A leucine on one strand of the target, the ribosome maturation factor RimM from Eubacteriales, meets three side chains from the first helix of a 64-residue starting binder. The structures and binding effects that follow are model predictions, and experiments might show something different.

Target sequence: MVDYIKIGAIVSVHGINGEVKIYPITDNPDRFMDLDYVFIGKDESEPVRYDVKKVRIYNGFPLVQFKSVNDRNAAELLREYNIYVDRENTVKLPEGRYLICDLINSDIYEDDKKIGVLTDVLQTGANDVYVVKELNGNELLLPVIKDCILNVDIQNNRIDVHVMEGLRDDPI

Starting binder: SRIVMLMRVWLLTLKSNGELPKYKDMPPEDLKKEFFKEYGLDPKIEGNKKDFDNFVYDIKRFAQ

The two are predicted to dock like this:
Amino acid sequence: MVDYIKIGAIVSVHGINGEVKIYPITDNPDRFMDLDYVFIGKDESEPVRYDVKKVRIYNGFPLVQFKSVNDRNAAELLREYNIYVDRENTVKLPEGRYLICDLINSDIYEDDKKIGVLTDVLQTGANDVYVVKELNGNELLLPVIKDCILNVDIQNNRIDVHVMEGLRDDPI
Amino acid sequence: SRIVMLMRVWLLTLKSNGELPKYKDMPPEDLKKEFFKEYGLDPKIEGNKKDFDNFVYDIKRFAQ
């Protein structure tokens, strides 16, 4: 079974050569420059593979031309469809970026001691926040920054962290 | 409360990234708008005056 991850939506057609404008979910539209193929569909159940011909950035939005989509009429058929990647293509993600579904339920360790389990990820404008349920039942919020998230091991469901002073309930 | 924890998260993130001086002299009302915008929060529903006043004080103290 193949997991598809939504990375954007096709919002309009650009020009006469079949370019489409993407509204990206990611905060880094440059990641579209590295994609050789994507999947396009109304939802993630059975999206169709499209090979990427070229990508450019226009006013902060990716403009993408697909090898099989070479005029405006063909591109118009793709309006309002979503764009997905499969797990194999997620290697093109920027370093330190992970799929949220791969992070959920990971064990959280500090100094080789389990302190809790990751239960949610809050996506923000700058840095994501990991929501951790500690062993004592308390909620702990960890910013995704190099000083706090030290290592992520998806294969072993383990995240190593440093809980910076002030992040727990105690007064600073 | 979760909003106080998010204030602490933002403070420590700004300090870690070296961005804290950018906010040191920001008017409190602009600082409040930036915090609620950053975390997608509605000020009409979330937070209270005391918690936010403490946060402004912490920003200034940690920016020294």

That leucine is L141, and its partners are the binder's M5, L6 and V9. Helix 1 also reaches the target's E139 and nearby loops, while helix 3 meets the loop around T124 and helix 4 touches I172. Below, positions above 120 belong to the target, and all replacements are in the binder. Each mutant is made from the best design so far, initially the starting binder.

The first mutant combines R2E and V9T. R2 forms a salt bridge with E139, and V9 rests against L141 and P143. Against the target, this form is predicted to perform far worse than the starting binder. No reliable bound structure emerges. Charge repulsion at E139 or a hydroxyl in a nonpolar patch could each be responsible.

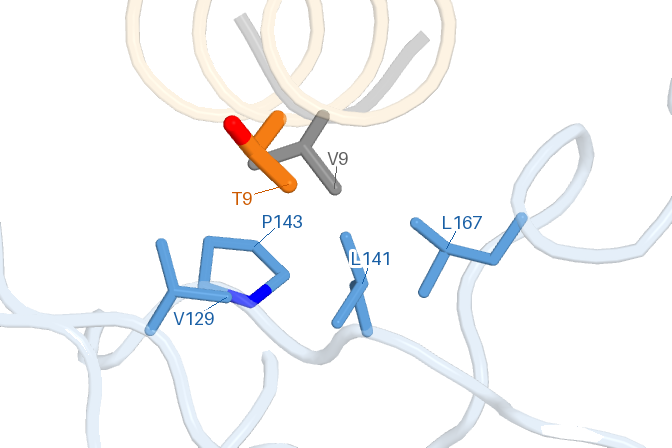
V9T near the target's V129, L141, P143 and L167, with the old side chain gray, the new one orange and target residues blue. The close-ups each come from a single predicted structure, whose polar contacts are dashed; the text follows the consensus of the predictions, so the two can differ.

Next come M5Q and E38A. M5 lies against L141, and E38 hydrogen-bonds to the backbone of A126. The predicted binding verdict is steady, so neither replacement is kept. Q5 still covers L141 and adds hydrogen bonds to the backbone of E139 and L141, while A38 makes a backbone-to-backbone bond with G125. These gains may offset the lost bonds from E38 to A126 and from R8 to R168.

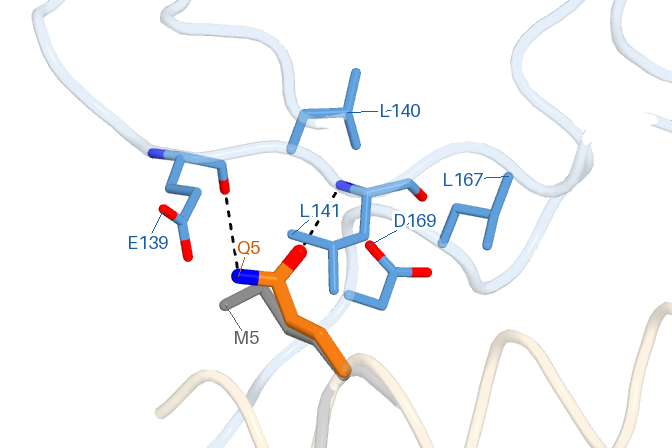
M5Q beside the target's E139, L140 and L141.

L6Q and R8N alter a leucine touching L141 and an arginine bonded to the backbone of R168. Our model estimates that the pair diminishes binding. Q6 only grazes L122 and L141, N8 only grazes G166 and D169, and the binder's L12 leaves M164. Glutamine probably covers nonpolar surface poorly, and asparagine lacks arginine's reach.

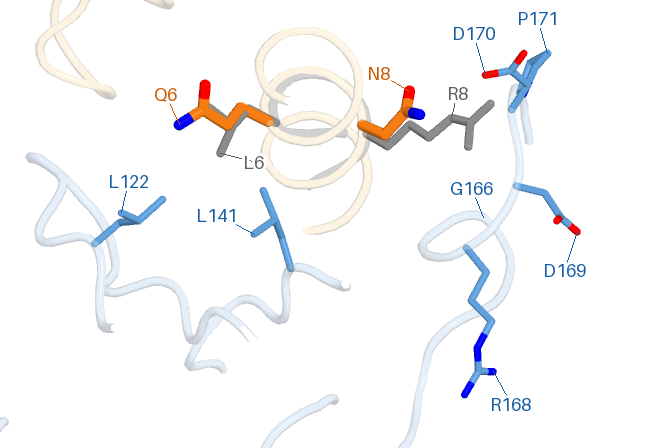
R8N and L6Q with the target's L122, L141, R168 and D169.

L31I and F52L change residues in helices 3 and 4 that make no lasting target contact. The variant is predicted to be a better binder, and it becomes the best design so far. Neither new residue engages the target, although R8 gains contact with I172. Altered packing within the binder is one possible explanation.

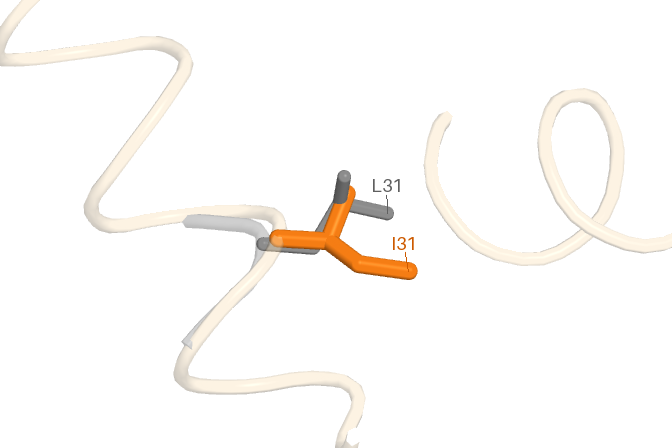
L31I, with no target residue close enough to draw.

The next mutant carries N17H and E38T. N17 brushes N127 and I145, while E38 bonds to T124 and the A126 backbone. This form is expected to perform on a par with the best design so far and is not adopted. H17 remains peripheral, T38 bonds backbone to backbone with G125, and R8 trades I172 for a salt bridge with D169. The exchanges may roughly cancel.

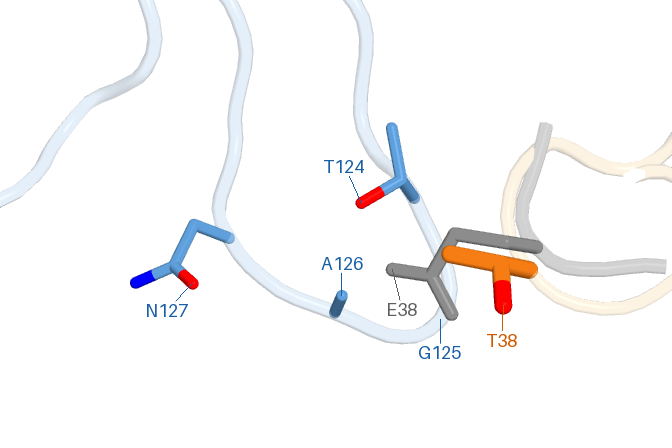
E38T beside the target's T124, G125, A126 and N127.

T13E and S16R replace a threonine lying against N127 and a serine hydrogen-bonded to D147. The computed verdict on binding is much worsened. The model cannot place this mutant with confidence. Arginine might seem a natural partner for D147, but two long, charged side chains may crowd a region that held small ones.

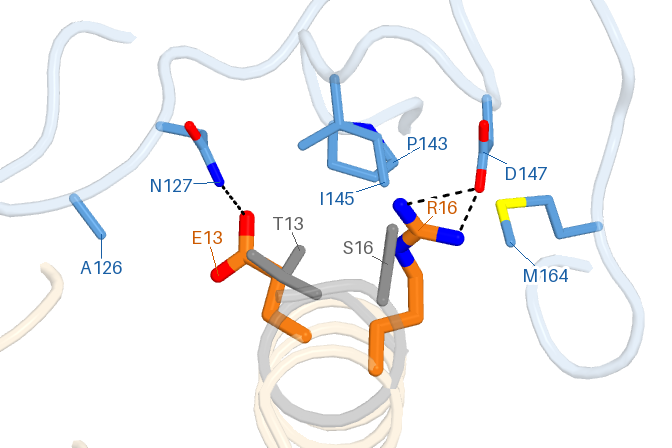
S16R and T13E near the target's N127, I145 and D147.

S1Q and R2Y change the free N-terminal residue and the arginine paired with E139. Our model estimates that they weaken binding. Q1 stays clear of the target, while Y2 spreads over L122, V131, E139 and L141 and hydrogen-bonds to E139. R8 gains D169 but loses R168 and I172. The ring's broader contact may not repay the lost charge pair at position 2.

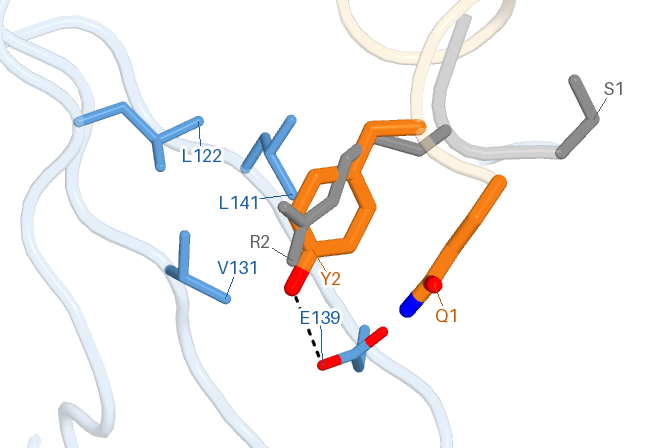
R2Y and S1Q with the target's L122, V131, E139 and L141.

N17Q lengthens the side chain brushing N127 and I145, and E46S changes a loop residue without target contacts. This variant is predicted to bind better than the best design so far, and both replacements are carried forward. Q17 remains marginal, S46 stays away, and R8 loses R168 and I172, so contacts do not explain the gain. Removing a negative charge might help against this acidic site.

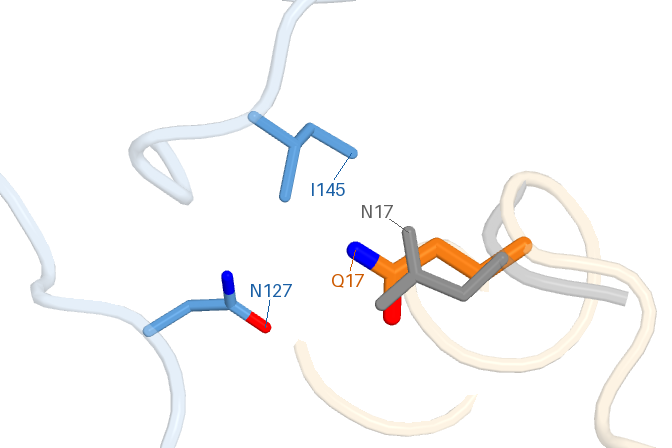
N17Q near the target's N127 and I145.

V9F is then paired with E38L. V9 sits against L141 and P143, and E38 engages G125 and A126. The resulting form is predicted to perform far worse than the best design so far. No dependable binding position is found. Phenylalanine may be too bulky for the valine's space, and leucine's side chain cannot hydrogen-bond to the loop.

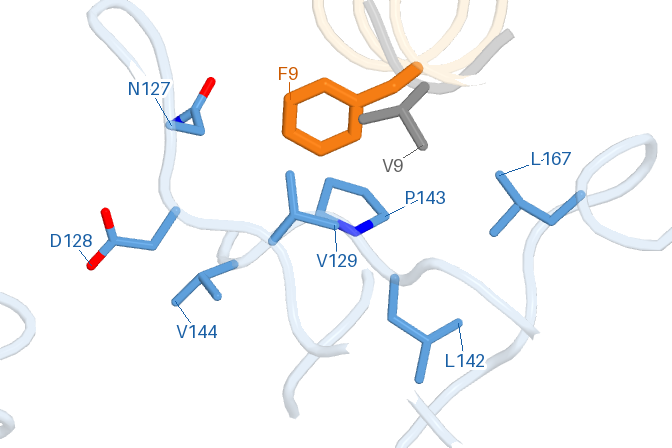
V9F among the target's V129, P143 and L167.

V9A and E38A shrink the same two residues, with the same contacts at stake. The modelled binding verdict is much worsened. A9 touches P143 but no longer L141, and A38 holds T124 and G125 through its backbone alone. New contacts from L6 and Y39 to V129, and from T13 to I145, evidently do not compensate. Since E38A was tolerated alongside M5Q, the missing bulk at position 9 is the likelier cause.

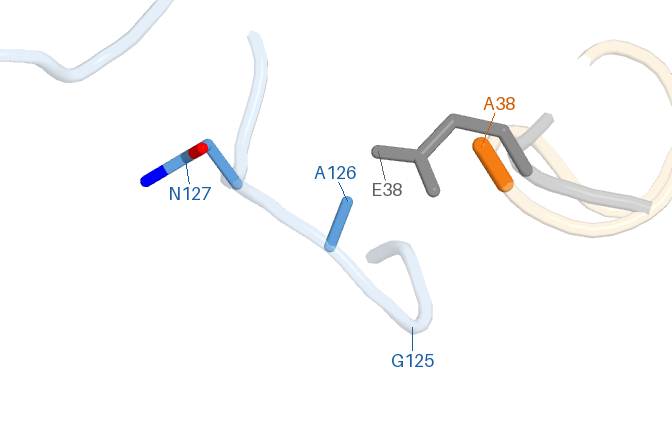
E38A beside the target's G125, A126 and N127.

L6E and R8K alter the leucine against L141 and an arginine that now forms a salt bridge and a backbone hydrogen bond with D169. Our model estimates that they greatly diminish binding. E6 only skims L122 and L141, K8 keeps the backbone bond but not the salt bridge, and L12 leaves M164. A carboxylate probably suits those target leucines poorly, although position 8 may share the blame.

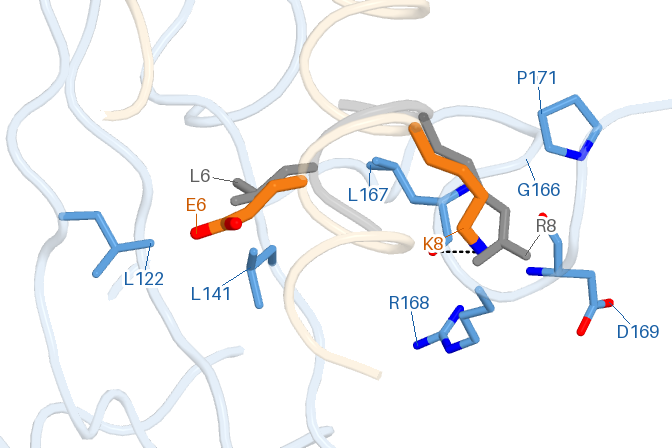
R8K and L6E with the target's L122, L141 and D169.

L12Y and S16N enlarge a leucine nestled against M164, G166 and L167 and the serine bonded to D147. The variant is predicted to be a far worse binder than the best design so far. Y12 touches M164, E165 and L167 and bonds to the E165 backbone, while N16 meets I145 instead of D147. Losing the D147 bond, or fitting a ring into the leucine's space, could outweigh the new contacts.

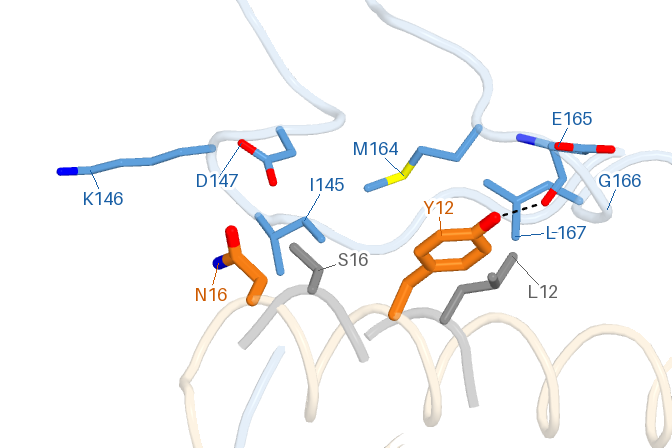
L12Y and S16N near the target's I145, D147, M164, E165 and L167.

S46L and D53N change a loop residue and a helix 4 residue, neither in sustained contact with the target. This form is expected to perform worse than the best design so far. The new side chains also stay off the target, leaving the result unexplained by contacts. Leucine may suit the binder's loop less well than serine.

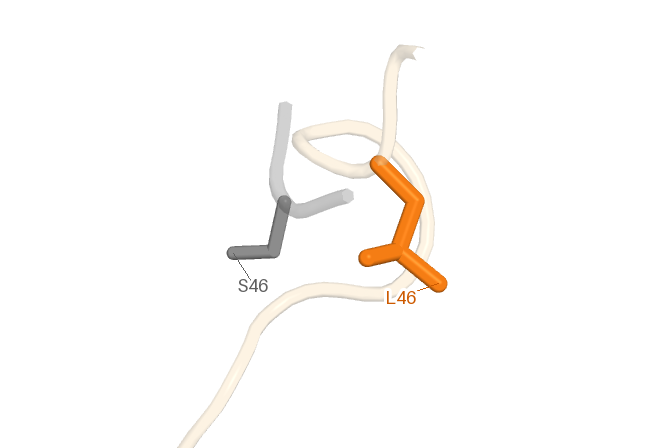
S46L, with no target residue within drawing range.

V4P and W10F change two helix 1 residues without persistent target contacts. The predicted binding verdict is improved, making this the best design so far. P4 and F10 remain off the interface, but R2 gains V131 and L141, and R8 bonds to the G166 backbone, while L12 loses M164. The pair may subtly reseat the helix, whose first turn can accommodate proline.

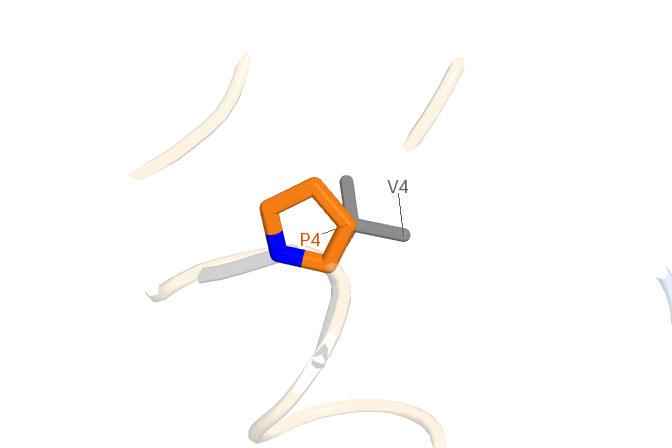
V4P, with the old binder laid onto the new pose and no target residue close enough to draw.

E38D and Y39D come next. E38 now engages the whole loop from T124 to N127, and Y39 lightly touches T124 and V129. Our model estimates that the pair sharply reduces binding. Neither aspartate holds the target, and the binder shifts, gaining contacts through P4 and L6 but losing those of R2 with L141, L11 with I172 and S16 with D147. Two short acidic side chains probably cannot anchor helix 3 here.

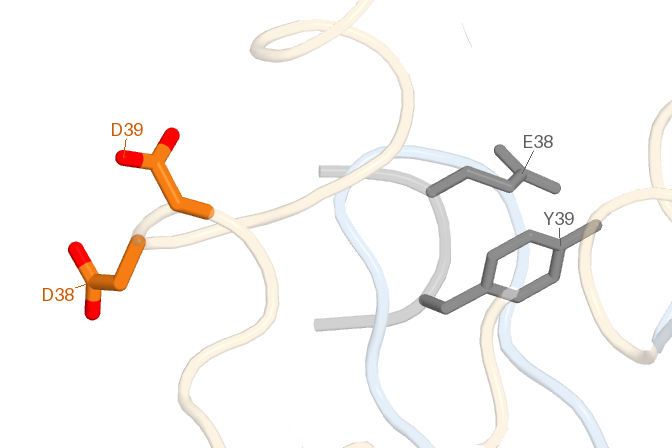
E38D and Y39D, with the old binder laid onto the new pose and no target residue close enough to draw.

M5K and T13Q replace a methionine against E139 and L141 and a threonine skimming N127, P143 and I145. The variant is predicted to bind worse than the best design so far. K5 keeps L141 and bonds to the E139 backbone, while Q13 bonds to N127 and touches P143. However, R8 loses its salt bridge, R2 leaves L141, and S16 loosens against D147. The longer residue at position 13, or the charge at 5, may unsettle these neighbors.

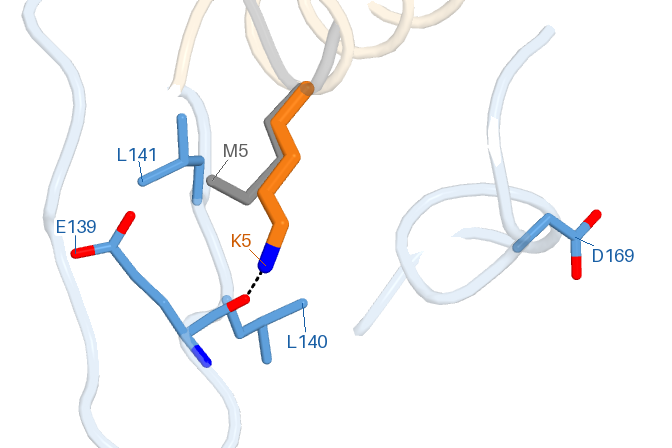
M5K beside the target's E139, L141 and D169.

E38A returns with R61L. E38 spans T124 to N127, and R61 just reaches I172. This form is computed to perform worse than the best design so far. A38 keeps only a backbone bond to T124, which Y39 now also touches, and both L61 and F62 miss I172. Alanine may cost more here than alongside M5Q because E38 has more contacts to lose, though R61L could also matter.

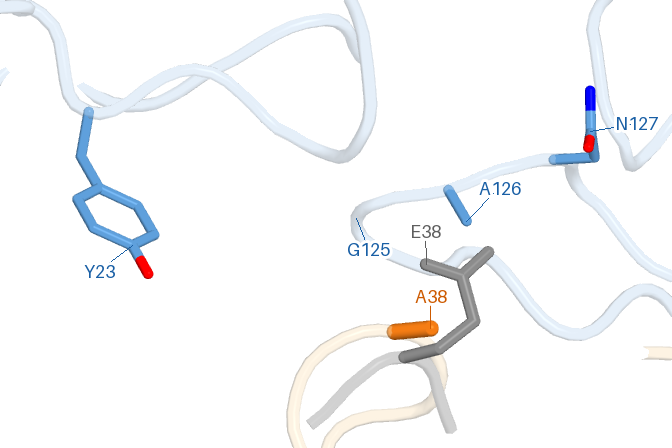
E38A with the target's Y23, G125, A126 and N127.

E38G and Y39F remove the loop-binding glutamate side chain and the hydroxyl of the tyrosine near T124 and V129. The predicted binding verdict is worsened. F39 settles against T124, but G38 hardly meets the loop, and both L11 and F62 lose I172. Glycine offers no side-chain bonds and may also loosen helix 3.

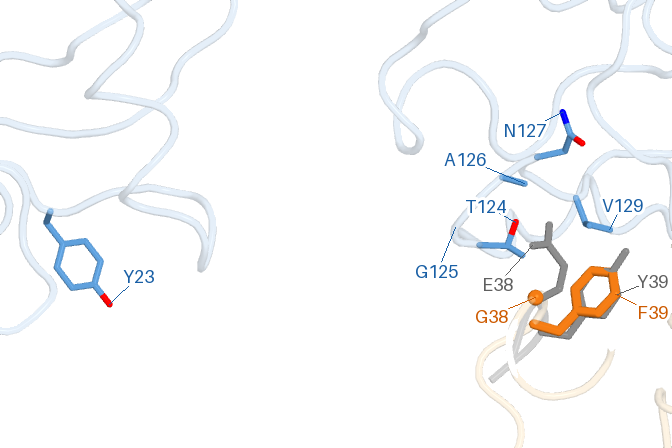
E38G and Y39F near the target's T124, G125, A126, N127 and V129.

V9I and L12K change the valine against L141 and P143 and the leucine against G166 and L167. Our model estimates that they diminish binding. I9 preserves both contacts, whereas K12 moves to M164 and the E165 backbone, and M5, R8 and L11 each lose a contact. Lost nonpolar contact with L167 is a plausible cause, but isoleucine's extra bulk cannot be excluded.

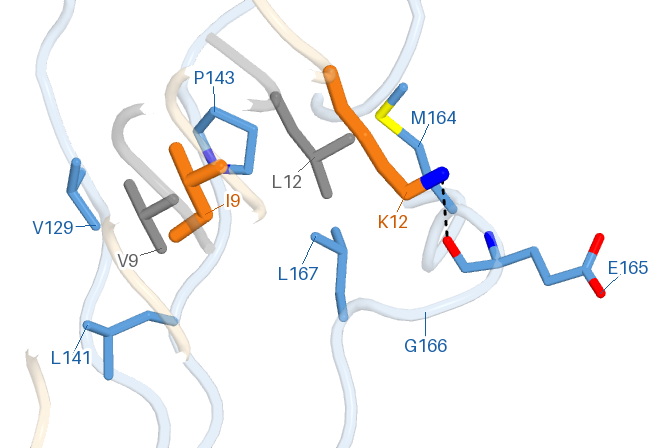
V9I and L12K with the target's L141, P143, M164, E165 and L167.

The best design overall carries V4P, W10F, N17Q, L31I, E46S and F52L. It has a confidently modelled interface and is predicted to bind far better than the starting binder.

Final binder: SRIPMLMRVFLLTLKSQGELPKYKDMPPEDIKKEFFKEYGLDPKISGNKKDLDNFVYDIKRFAQ

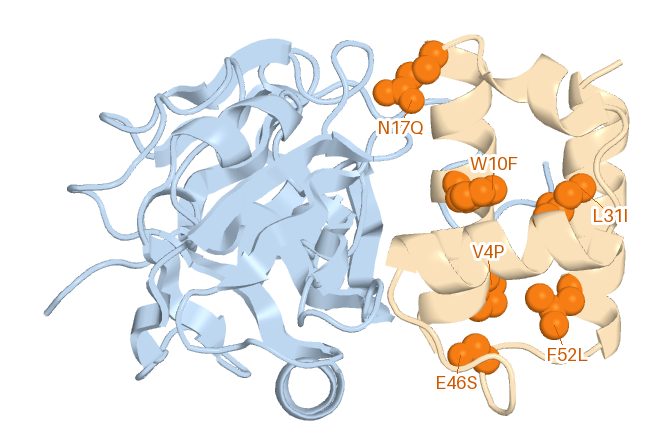
The whole final complex, with the target pale blue, the binder pale orange and side chains that differ from the start as orange spheres.

The predictions favor a helix that covers the target's L141, P143 and L167 with moderately sized nonpolar side chains: leucine at binder positions 6 and 12 and valine at 9. Methionine at 5 completes the patch, though glutamine appears tolerable. Around it, they favor arginines at 2 and 8 for E139 and D169, a small threonine at 13, and serine at 16 for D147. Glutamate at 38 grips the T124 to N127 loop, largely by backbone hydrogen bonds, while L11 and F62 cover I172.

The predictions discourage charges in the nonpolar patch, resizing position 9, enlarging 13 and 16, and putting aspartates at 38 and 39. Because replacements came in pairs, each single-position preference is an inference. All the predicted gains came from peripheral or noncontacting positions, which favors preserving the central contacts and refining the binder around them.